User: How can a binder grip a mostly helical surface where a few hydrophobic side chains lie among many charged ones? The site belongs to a plant bHLH transcription factor ACT-like domain-containing protein from Myrtoideae, and the binder is a nanobody.

Target: MANNTHRIRKKLANNTHRIRKRFALRRRKLQILQILANSKSVRKSSLVSDYLTNICKLKLKLEAIRREYSNLIAVKKRCLLLLENMREPKVKVQKIGDKFEVKVECERREDGLVSILEVLEEMGLDVLQATVSCDHFFSMEALVVAQDQALEASDVAQAILKAIEKQVGEDLVT

Starting nanobody: DVQLQASGGGSVQAGGSLRLSCVASQNVFTGGYAGWYRQVPGSQRERVALIVREYELYAGSVEGRFTISRDNAKNSIYLQMNNLKPEDSAVYYCRAGKGGSYWGQGTQVTVSS

This is the structural model for those sequences.
Amino acid sequence: MANNTHRIRKKLANNTHRIRKRFALRRRKLQILQILANSKSVRKSSLVSDYLTNICKLKLKLEAIRREYSNLIAVKKRCLLLLENMREPKVKVQKIGDKFEVKVECERREDGLVSILEVLEEMGLDVLQATVSCDHFFSMEALVVAQDQALEASDVAQAILKAIEKQVGEDLVT
Amino acid sequence: DVQLQASGGGSVQAGGSLRLSCVASQNVFTGGYAGWYRQVPGSQRERVALIVREYELYAGSVEGRFTISRDNAKNSIYLQMNNLKPEDSAVYYCRAGKGGSYWGQGTQVTVSS
């Protein structure tokens, strides 16, 4: 939402500046070619000038198509990344002796890690070790130990999933 | 030194409703998890509902029919049980997981067909 608007503004500014510079240079070259083609010796200049003008027009169209193609490829890549970030969350919790192995994969969110850690703390689970990655999606692997023997792996998994799904639900409703 | 007192059980016909209450002698429901469990003689105690922060967890057999809530100002949790079925008959225990493992003494719920 706000991030998409900000990203669009930055990209528009950068692409417009670079494209305008290159396009201006190529238009100037074409103008020079037209002048040279017209300056000659009063011959079949209108027919030759028409061909040269058409060649320049085709080159300009080709450059515009290349620019549009490159822009569409960039948009496609962004759409694919957004779709990956909207993947369904995966939460796996496995009890190993008196410990739980927790694996989480979900959409990147600013408060995602904090929400998960707060749930673990309130359930009385002490984190022994954890590995976290936040590249294109959030990924976490943790080993935790429970103070309470009645706590089951399914309870831990459901609590984490609810925390992740609440943030997704809030985005959908808003 | 922490006591949980459960109440609100009783007998009701199928389709009826009951509301269980659990009051703690100290503030044990804030900053920890709390919930309701039930046990039928000869079976293991099973989780019915848990509340962790603002998140509510339910057993599949009661989802949509039962609602857990917490009132930290009154040191209490509640279980609203709607559309009760005979298989919901059990002793219901409340639980708090802050600073230890605390259980209420249980309240009997009996649902007749």
């Amino acid at each position: 939402m706000a991030n998409n608007t900000h990203r669009i503004r930055k990209k528009l500014a950068n692409n417009t500046h670079r494209i305008r510079k290159r396009f201006a240079l190529r238009r100037r070259k074409l103008q020079i070619l037209q002048i040279l083609a017209n300056s000659k010796s009063v011959r079949k200049s209108s027919l030759v000038s028409d061909y040269l003008t058409n060649i320049c027009k085709l080159k300009l169209k080709l450059e515009a198509i290349r620019r549009e193609y490159s822009n569409l490829i960039a948009v496609k890549k962004r759409c694919l990344l957004l779709l990956e970030n909207m993947r369904e969350p995966k939460v796996k919790v496995q009890k190993i002796g008196d410990k739980f192995e927790v694996k989480v994969e979900c959409e990147r969110r600013e408060d995602g890690l904090v929400s998960i850690l707060e749930v673990l703390e309130e359930m009385g689970l002490d984190v022994l070790q954890a590995t976290v990655s936040c590249d294109h999606f959030f990924s976490m692997e943790a080993l935790v130990v429970a103070q309470d023997q009645a706590l089951e792996a399914s309870d831990v998994a459901q609590a984490i999933l609810k925390a992740i799904e609440k943030q997704v639900g809030e985005d959908l409703v808003t | 030194d922490v006591q949980l007192q459960a109440s609100g059980g009783g007998s009701v016909q199928a389709g009826g409703s009951l509301r269980l209450s659990c009051v703690a002698s100290q503030n044990v429901f804030t900053g920890g998890y709390a919930g309701w469990y039930r046990q039928v003689p000869g079976s293991q105690r099973e989780r019915v509902a848990l509340i962790v922060r603002e998140y509510e967890l339910y057993a599949g057999s009661v989802e949509g029919r039962f609602t857990i809530s917490r009132d930290n100002a009154k040191n209490s949790i509640y279980l609203q049980m709607n559309n009760l079925k005979p298989e919901d008959s059990a002793v219901y225990y409340c639980r708090a997981g802050k600073g230890g493992s605390y259980w209420g003494q249980g309240t009997q719920v009996t649902v007749s067909s």

Advisor: It has to cover nonpolar surface while leaving each charge either a partner or access to water. The structures and binding effects I describe are all predictions, not experimental findings. Numbering runs sequentially along each chain, without an antibody scheme, and each variant is compared with the template, meaning the best design so far.

User: Evaluate how Glu54 to Asp affects this binder compared with the starting template.

Advisor: It probably underperforms the template. Glu54, in CDR2, forms a salt bridge with target Lys166, and so does Asp. The shorter side chain may make that bridge with poorer geometry, but the contacts alone don't explain the drop.

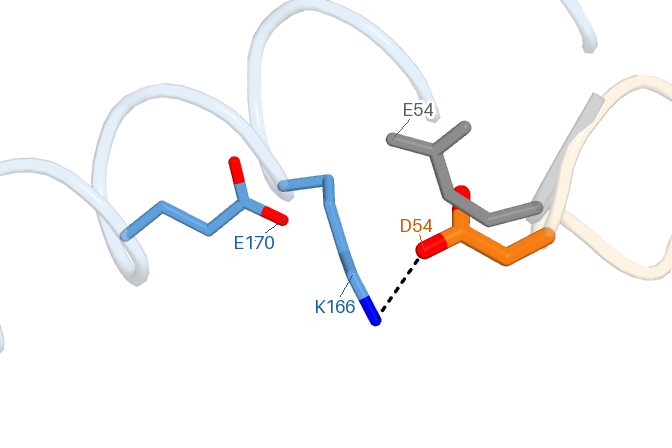
Glu54 to Asp, with the old side chain in gray, the new one in orange, and target Lys166 and Glu170 in blue. In every panel, a dashed line is a polar contact in that particular model; the text follows the consensus of the predictions, so the two can differ.

User: If we change Arg95 to Gly, do we lose affinity?

Advisor: Yes, predicted affinity falls. Arg95 in CDR3 pairs with target Asp148, whereas glycine makes no lasting contact. The nanobody shifts, gaining a salt bridge from its Lys98 to target Glu121 but losing, among other contacts, Leu50's packing against target Asp155. The charge at 95 seems to help hold the pose.

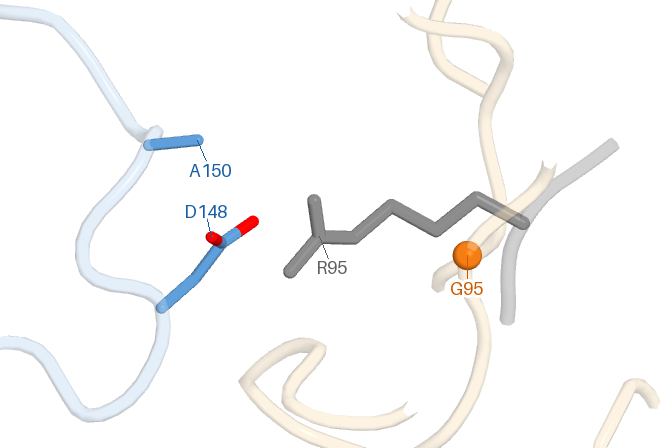
Arg95 to Gly, with target Asp148 and Ala150.

User: Which direction does affinity move with Gly97 to Phe?

Advisor: Upward, by prediction. This CDR3 glycine has no stable contact, while the phenyl ring lies against target loop residues Gln147 and Asp148. Backbone hydrogen bonds also rearrange: binder Gly32 replaces Arg53 in bonding to target Glu122, and binder Tyr58 reaches target Gln158. The ring plausibly helps by covering unused surface, and Phe97 joins the template.

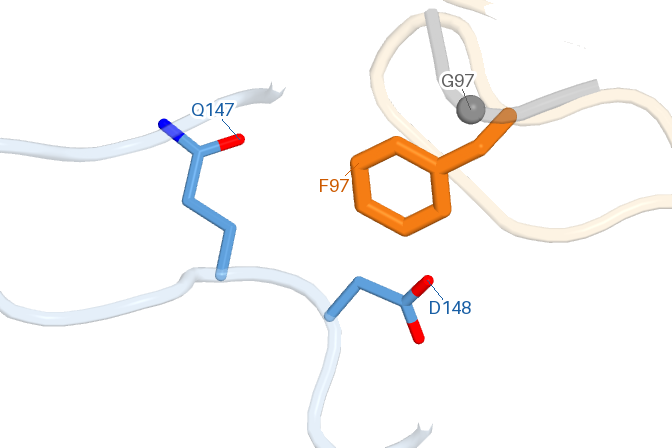
Gly97 to Phe, with target Gln147 and Asp148.

User: We are deciding which designs to keep, so should the Leu50 to Glu variant bind worse than the template?

Advisor: Yes, it is expected to bind far worse. Framework residue Leu50 rests against target Asp155. With glutamate, the nanobody cannot be placed reliably, so its contacts are unknown. Repulsion between two closely spaced carboxylates is a reasonable guess.

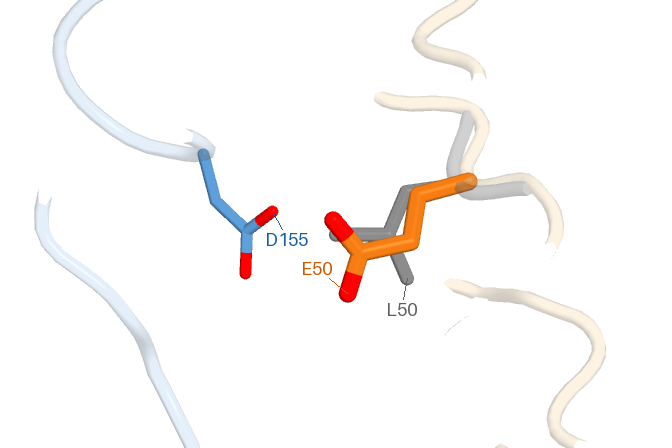
Leu50 to Glu, overlaid on the template's pose, with target Asp155.

User: Is the Phe97 to Lys variant worth pursuing for binding?

Advisor: No, it is predicted to bind worse. Lysine still lies against target Asp148 but forms no salt bridge with it and gives up Gln147. Binder Arg47 also loses its hydrogen bond to target Gln158. A broad ring apparently suits this loop better than a flexible positive chain.

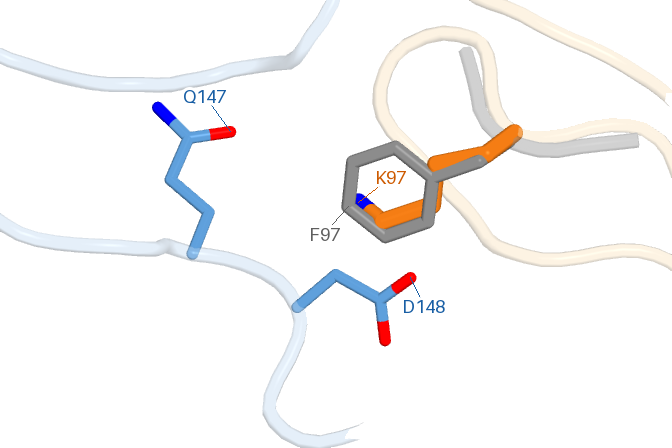
Phe97 to Lys, with target Gln147 and Asp148.

User: Evaluate Tyr55 to Lys against the template.

Advisor: It probably underperforms by a wide margin. Tyr55 in CDR2 nestles among target Val119, Lys162, Ala163 and Lys166, and lysine keeps only the Lys162 contact. Neighboring binder Glu54 also stops packing against target Lys166. The ring likely matters because it covers both the nonpolar residues and the hydrocarbon stems of the target's lysines.

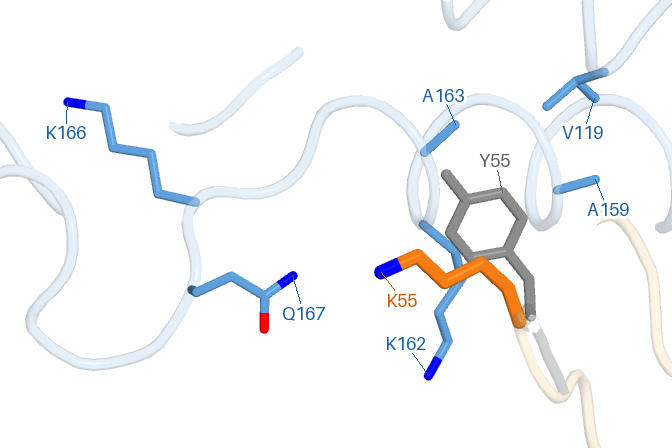
Tyr55 to Lys, with target residues including Val119, Lys162, Ala163 and Lys166.

User: If we change Glu54 to Phe, does it cost affinity?

Advisor: Yes, computed affinity falls. In the template, Glu54 both lies along target Lys166 and pairs with its charge, while phenylalanine finds no steady partner. With the aspartate result, this suggests that the position benefits from both a negative charge and glutamate's reach.

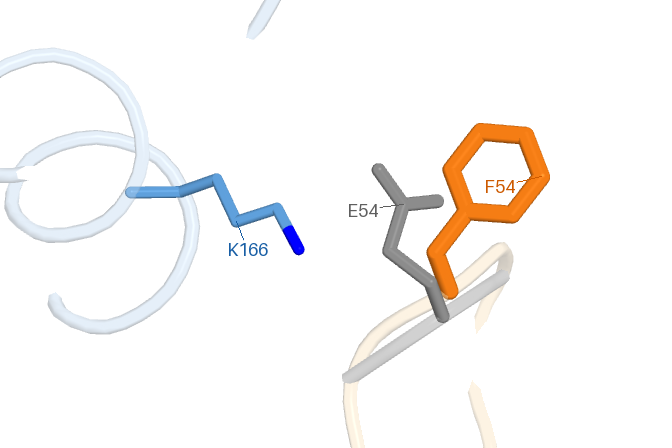
Glu54 to Phe, with target Lys166.

User: Which way does affinity move with Arg95 to Lys?

Advisor: Upward, as modelled. Lysine preserves the salt bridge to target Asp148, and the new contacts appear elsewhere: binder Phe97 extends onto target Met123 and Gly124, and binder Leu57 regains a contact with target Lys162. The smaller charged group may let the neighboring ring settle closer. The template now carries Lys95 and Phe97.

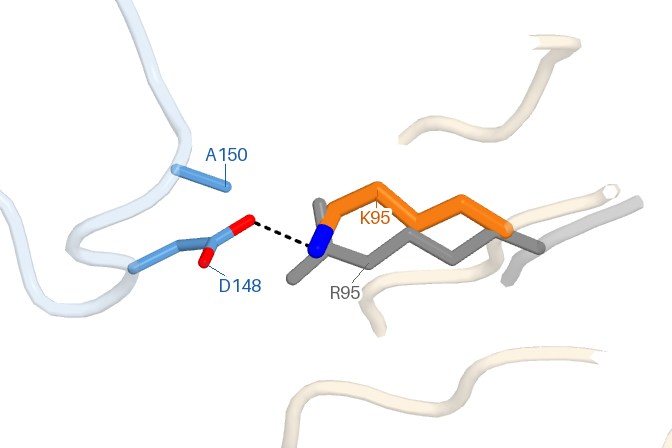
Arg95 to Lys, with target Asp148 and Ala150.

User: Should the Gly32 to Asn variant bind worse than this template?

Advisor: No, it is predicted to bind about the same. Gly32 in CDR1 hydrogen-bonds through its backbone to target Glu122, which asparagine only grazes. Binder Tyr33, Val52 and Arg53 gain contacts with that glutamate, while Phe97 leaves target Met123 and Gly124. The gains and losses may cancel, and Gly32 stays.

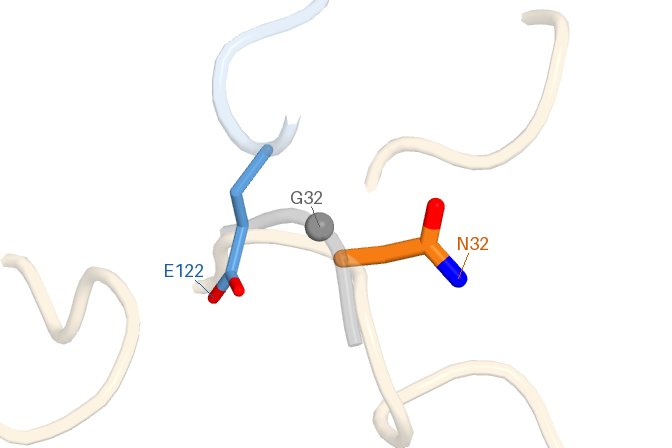
Gly32 to Asn, with target Glu122.

User: Is the Glu56 to Ala variant worth pursuing?

Advisor: Not for binding, which is essentially unchanged in the prediction. Either side chain at this CDR2 position only brushes target Lys162, so the opposite charges seem to contribute little. The template keeps Glu56.

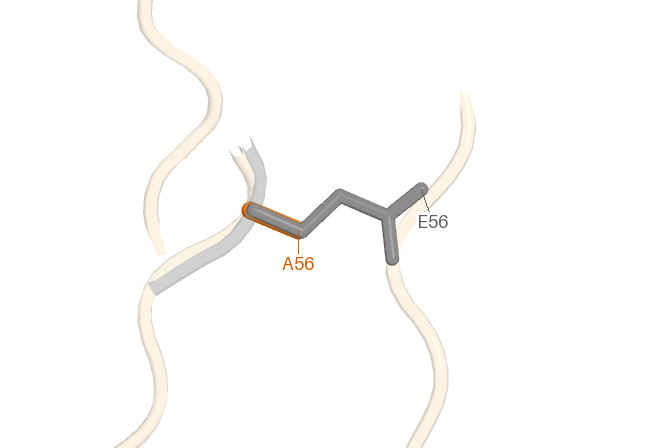
Glu56 to Ala, with no target residue close enough to be drawn.

User: Evaluate how Leu57 to Thr compares with the template.

Advisor: It probably falls far short. Leu57 in CDR2 spans target Asp155, Gln158, Ala159 and Lys162, along one face of a helix. Threonine reaches only the middle two. Being shorter and more polar, it presumably covers that face poorly.

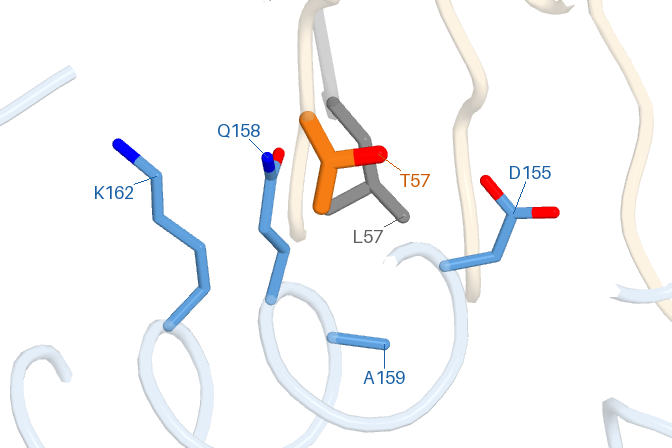
Leu57 to Thr, with target Asp155, Gln158, Ala159 and Lys162.

User: If we change Val52 to Asp, do we lose affinity?

Advisor: Yes, predicted affinity falls sharply. Val52 in CDR2 makes a hydrophobic contact with target Met123, and no trustworthy arrangement of the complex emerges with aspartate. The likely cost is burying a charge against methionine, close to the target's acidic Glu122.

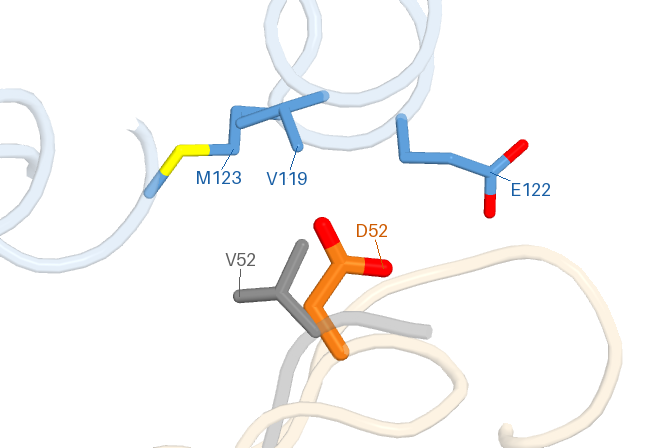
Val52 to Asp, overlaid on the template's pose, with target Val119, Glu122 and Met123.

User: Which direction does affinity take with Leu57 to Ser?

Advisor: Steeply downward, by prediction. Leucine's packing along the helix dwindles to a faint touch on target Asp155. Binder Arg53 gains a salt bridge to target Glu122, but binder Gly32 and Arg47 lose hydrogen bonds, and Tyr55 leaves target Val119. As with threonine, a small polar residue seems unable to replace leucine's nonpolar bulk.

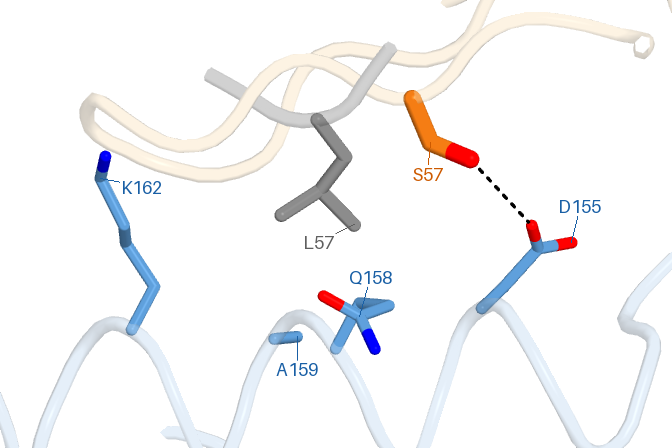
Leu57 to Ser, with target Asp155, Gln158, Ala159 and Lys162.

User: In choosing what to keep, should we expect the Arg53 to Trp variant to bind worse than the template?

Advisor: Yes, far worse in the prediction. Arg53 in CDR2 stretches across target Glu118, Val119 and Glu122, forming a salt bridge with Glu118. The tryptophan variant has no dependable pose to inspect. An indole cannot supply that charge, and its rigid bulk may also fit badly.

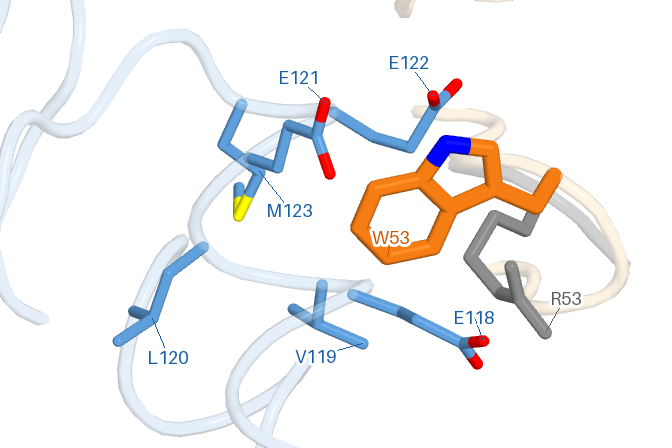
Arg53 to Trp, overlaid on the template's pose, with target residues Glu118 through Met123.

User: Is the Arg53 to Tyr variant worth pursuing for binding?

Advisor: No, its modelled binding is much weaker. Tyrosine still meets target Glu122 but loses Val119 and Glu118, salt bridge included. Binder Leu57 and Phe97 also lose contact with target Lys162 and Met123, respectively. Both aromatic substitutions suggest that this acidic patch prefers a long, positive side chain.

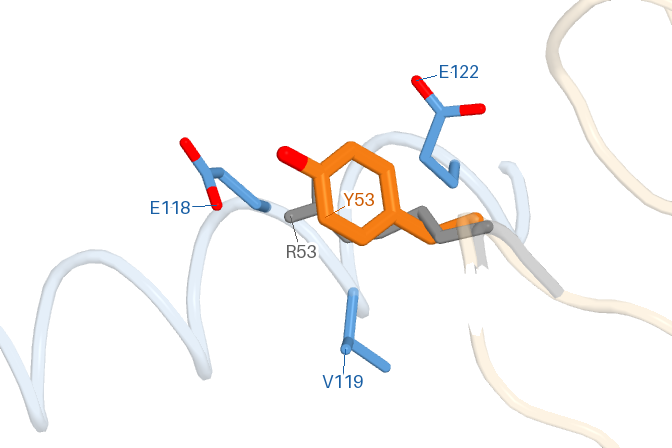
Arg53 to Tyr, with target Glu118, Val119 and Glu122.

User: Evaluate how Tyr55 to Glu affects the binder.

Advisor: It probably underperforms the template badly. Glutamate stays against target Lys162 and Lys166 and even forms a salt bridge with the latter, while binder Arg53 gains a hydrogen bond to the backbone of target Ser115. Yet the contacts with target Val119 and Ala163 disappear, just as with lysine. Neither charge appears to make up for the ring's nonpolar packing.

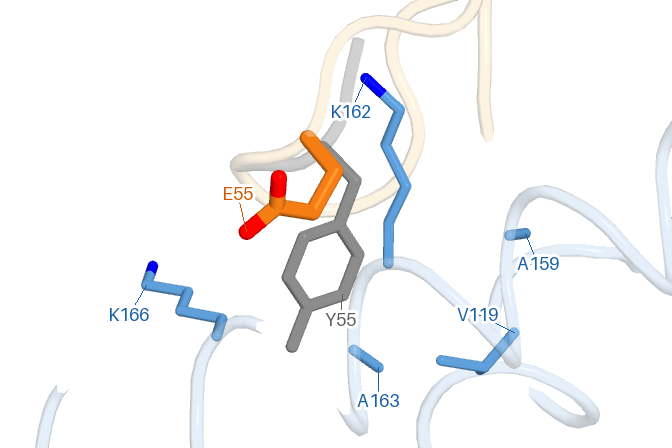
Tyr55 to Glu, with target Val119, Ala159, Lys162, Ala163 and Lys166.

User: Which design comes out best overall?

Advisor: The one combining Gly97 to Phe and Arg95 to Lys. It is predicted to bind far better than the starting nanobody, with moderate confidence in the modelled interface.

Final nanobody: DVQLQASGGGSVQAGGSLRLSCVASQNVFTGGYAGWYRQVPGSQRERVALIVREYELYAGSVEGRFTISRDNAKNSIYLQMNNLKPEDSAVYYCKAFKGGSYWGQGTQVTVSS

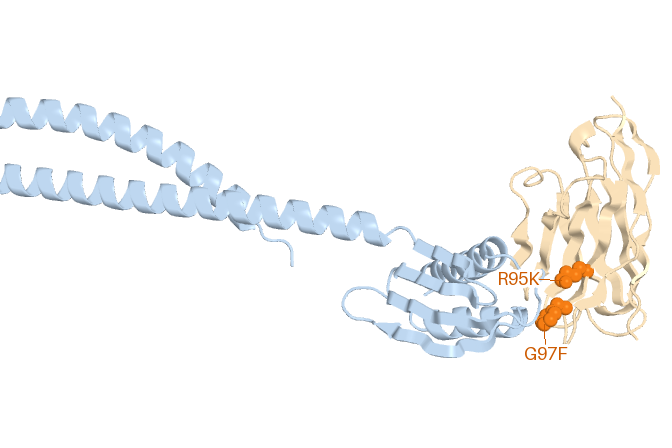
The whole final complex, with the target in pale blue, the binder in pale orange, and the binder's Lys95 and Phe97 side chains as orange spheres.

User: What does this target want from a binder?

Advisor: The predictions favor a nonpolar center built around CDR2: Val52 against target Met123, the Tyr55 ring over target Val119 and Ala163, and Leu50 and Leu57 along the target helix bearing Asp155. In CDR3, they favor a ring at 97, reaching from target Met123 to the loop at Gln147 and Asp148.

Around that center they favor matched charges: binder Arg53 with target Glu118, binder Glu54 with target Lys166, and binder Lys95 with target Asp148. Shape seems to count even when charge is kept, since glutamate beats aspartate at 54 and lysine beats arginine at 95. Binder Tyr33 and Arg47 also make contacts, though no variant tests them, while positions 32 and 56 each tolerate the one substitution tried.

The predictions argue against acids at binder positions 50 and 52, aromatics at 53 and 54, small polar residues at 57, removing the side chain at 95, and trading the ring at 55 or 97 for a charge, even when an opposite charge lies nearby.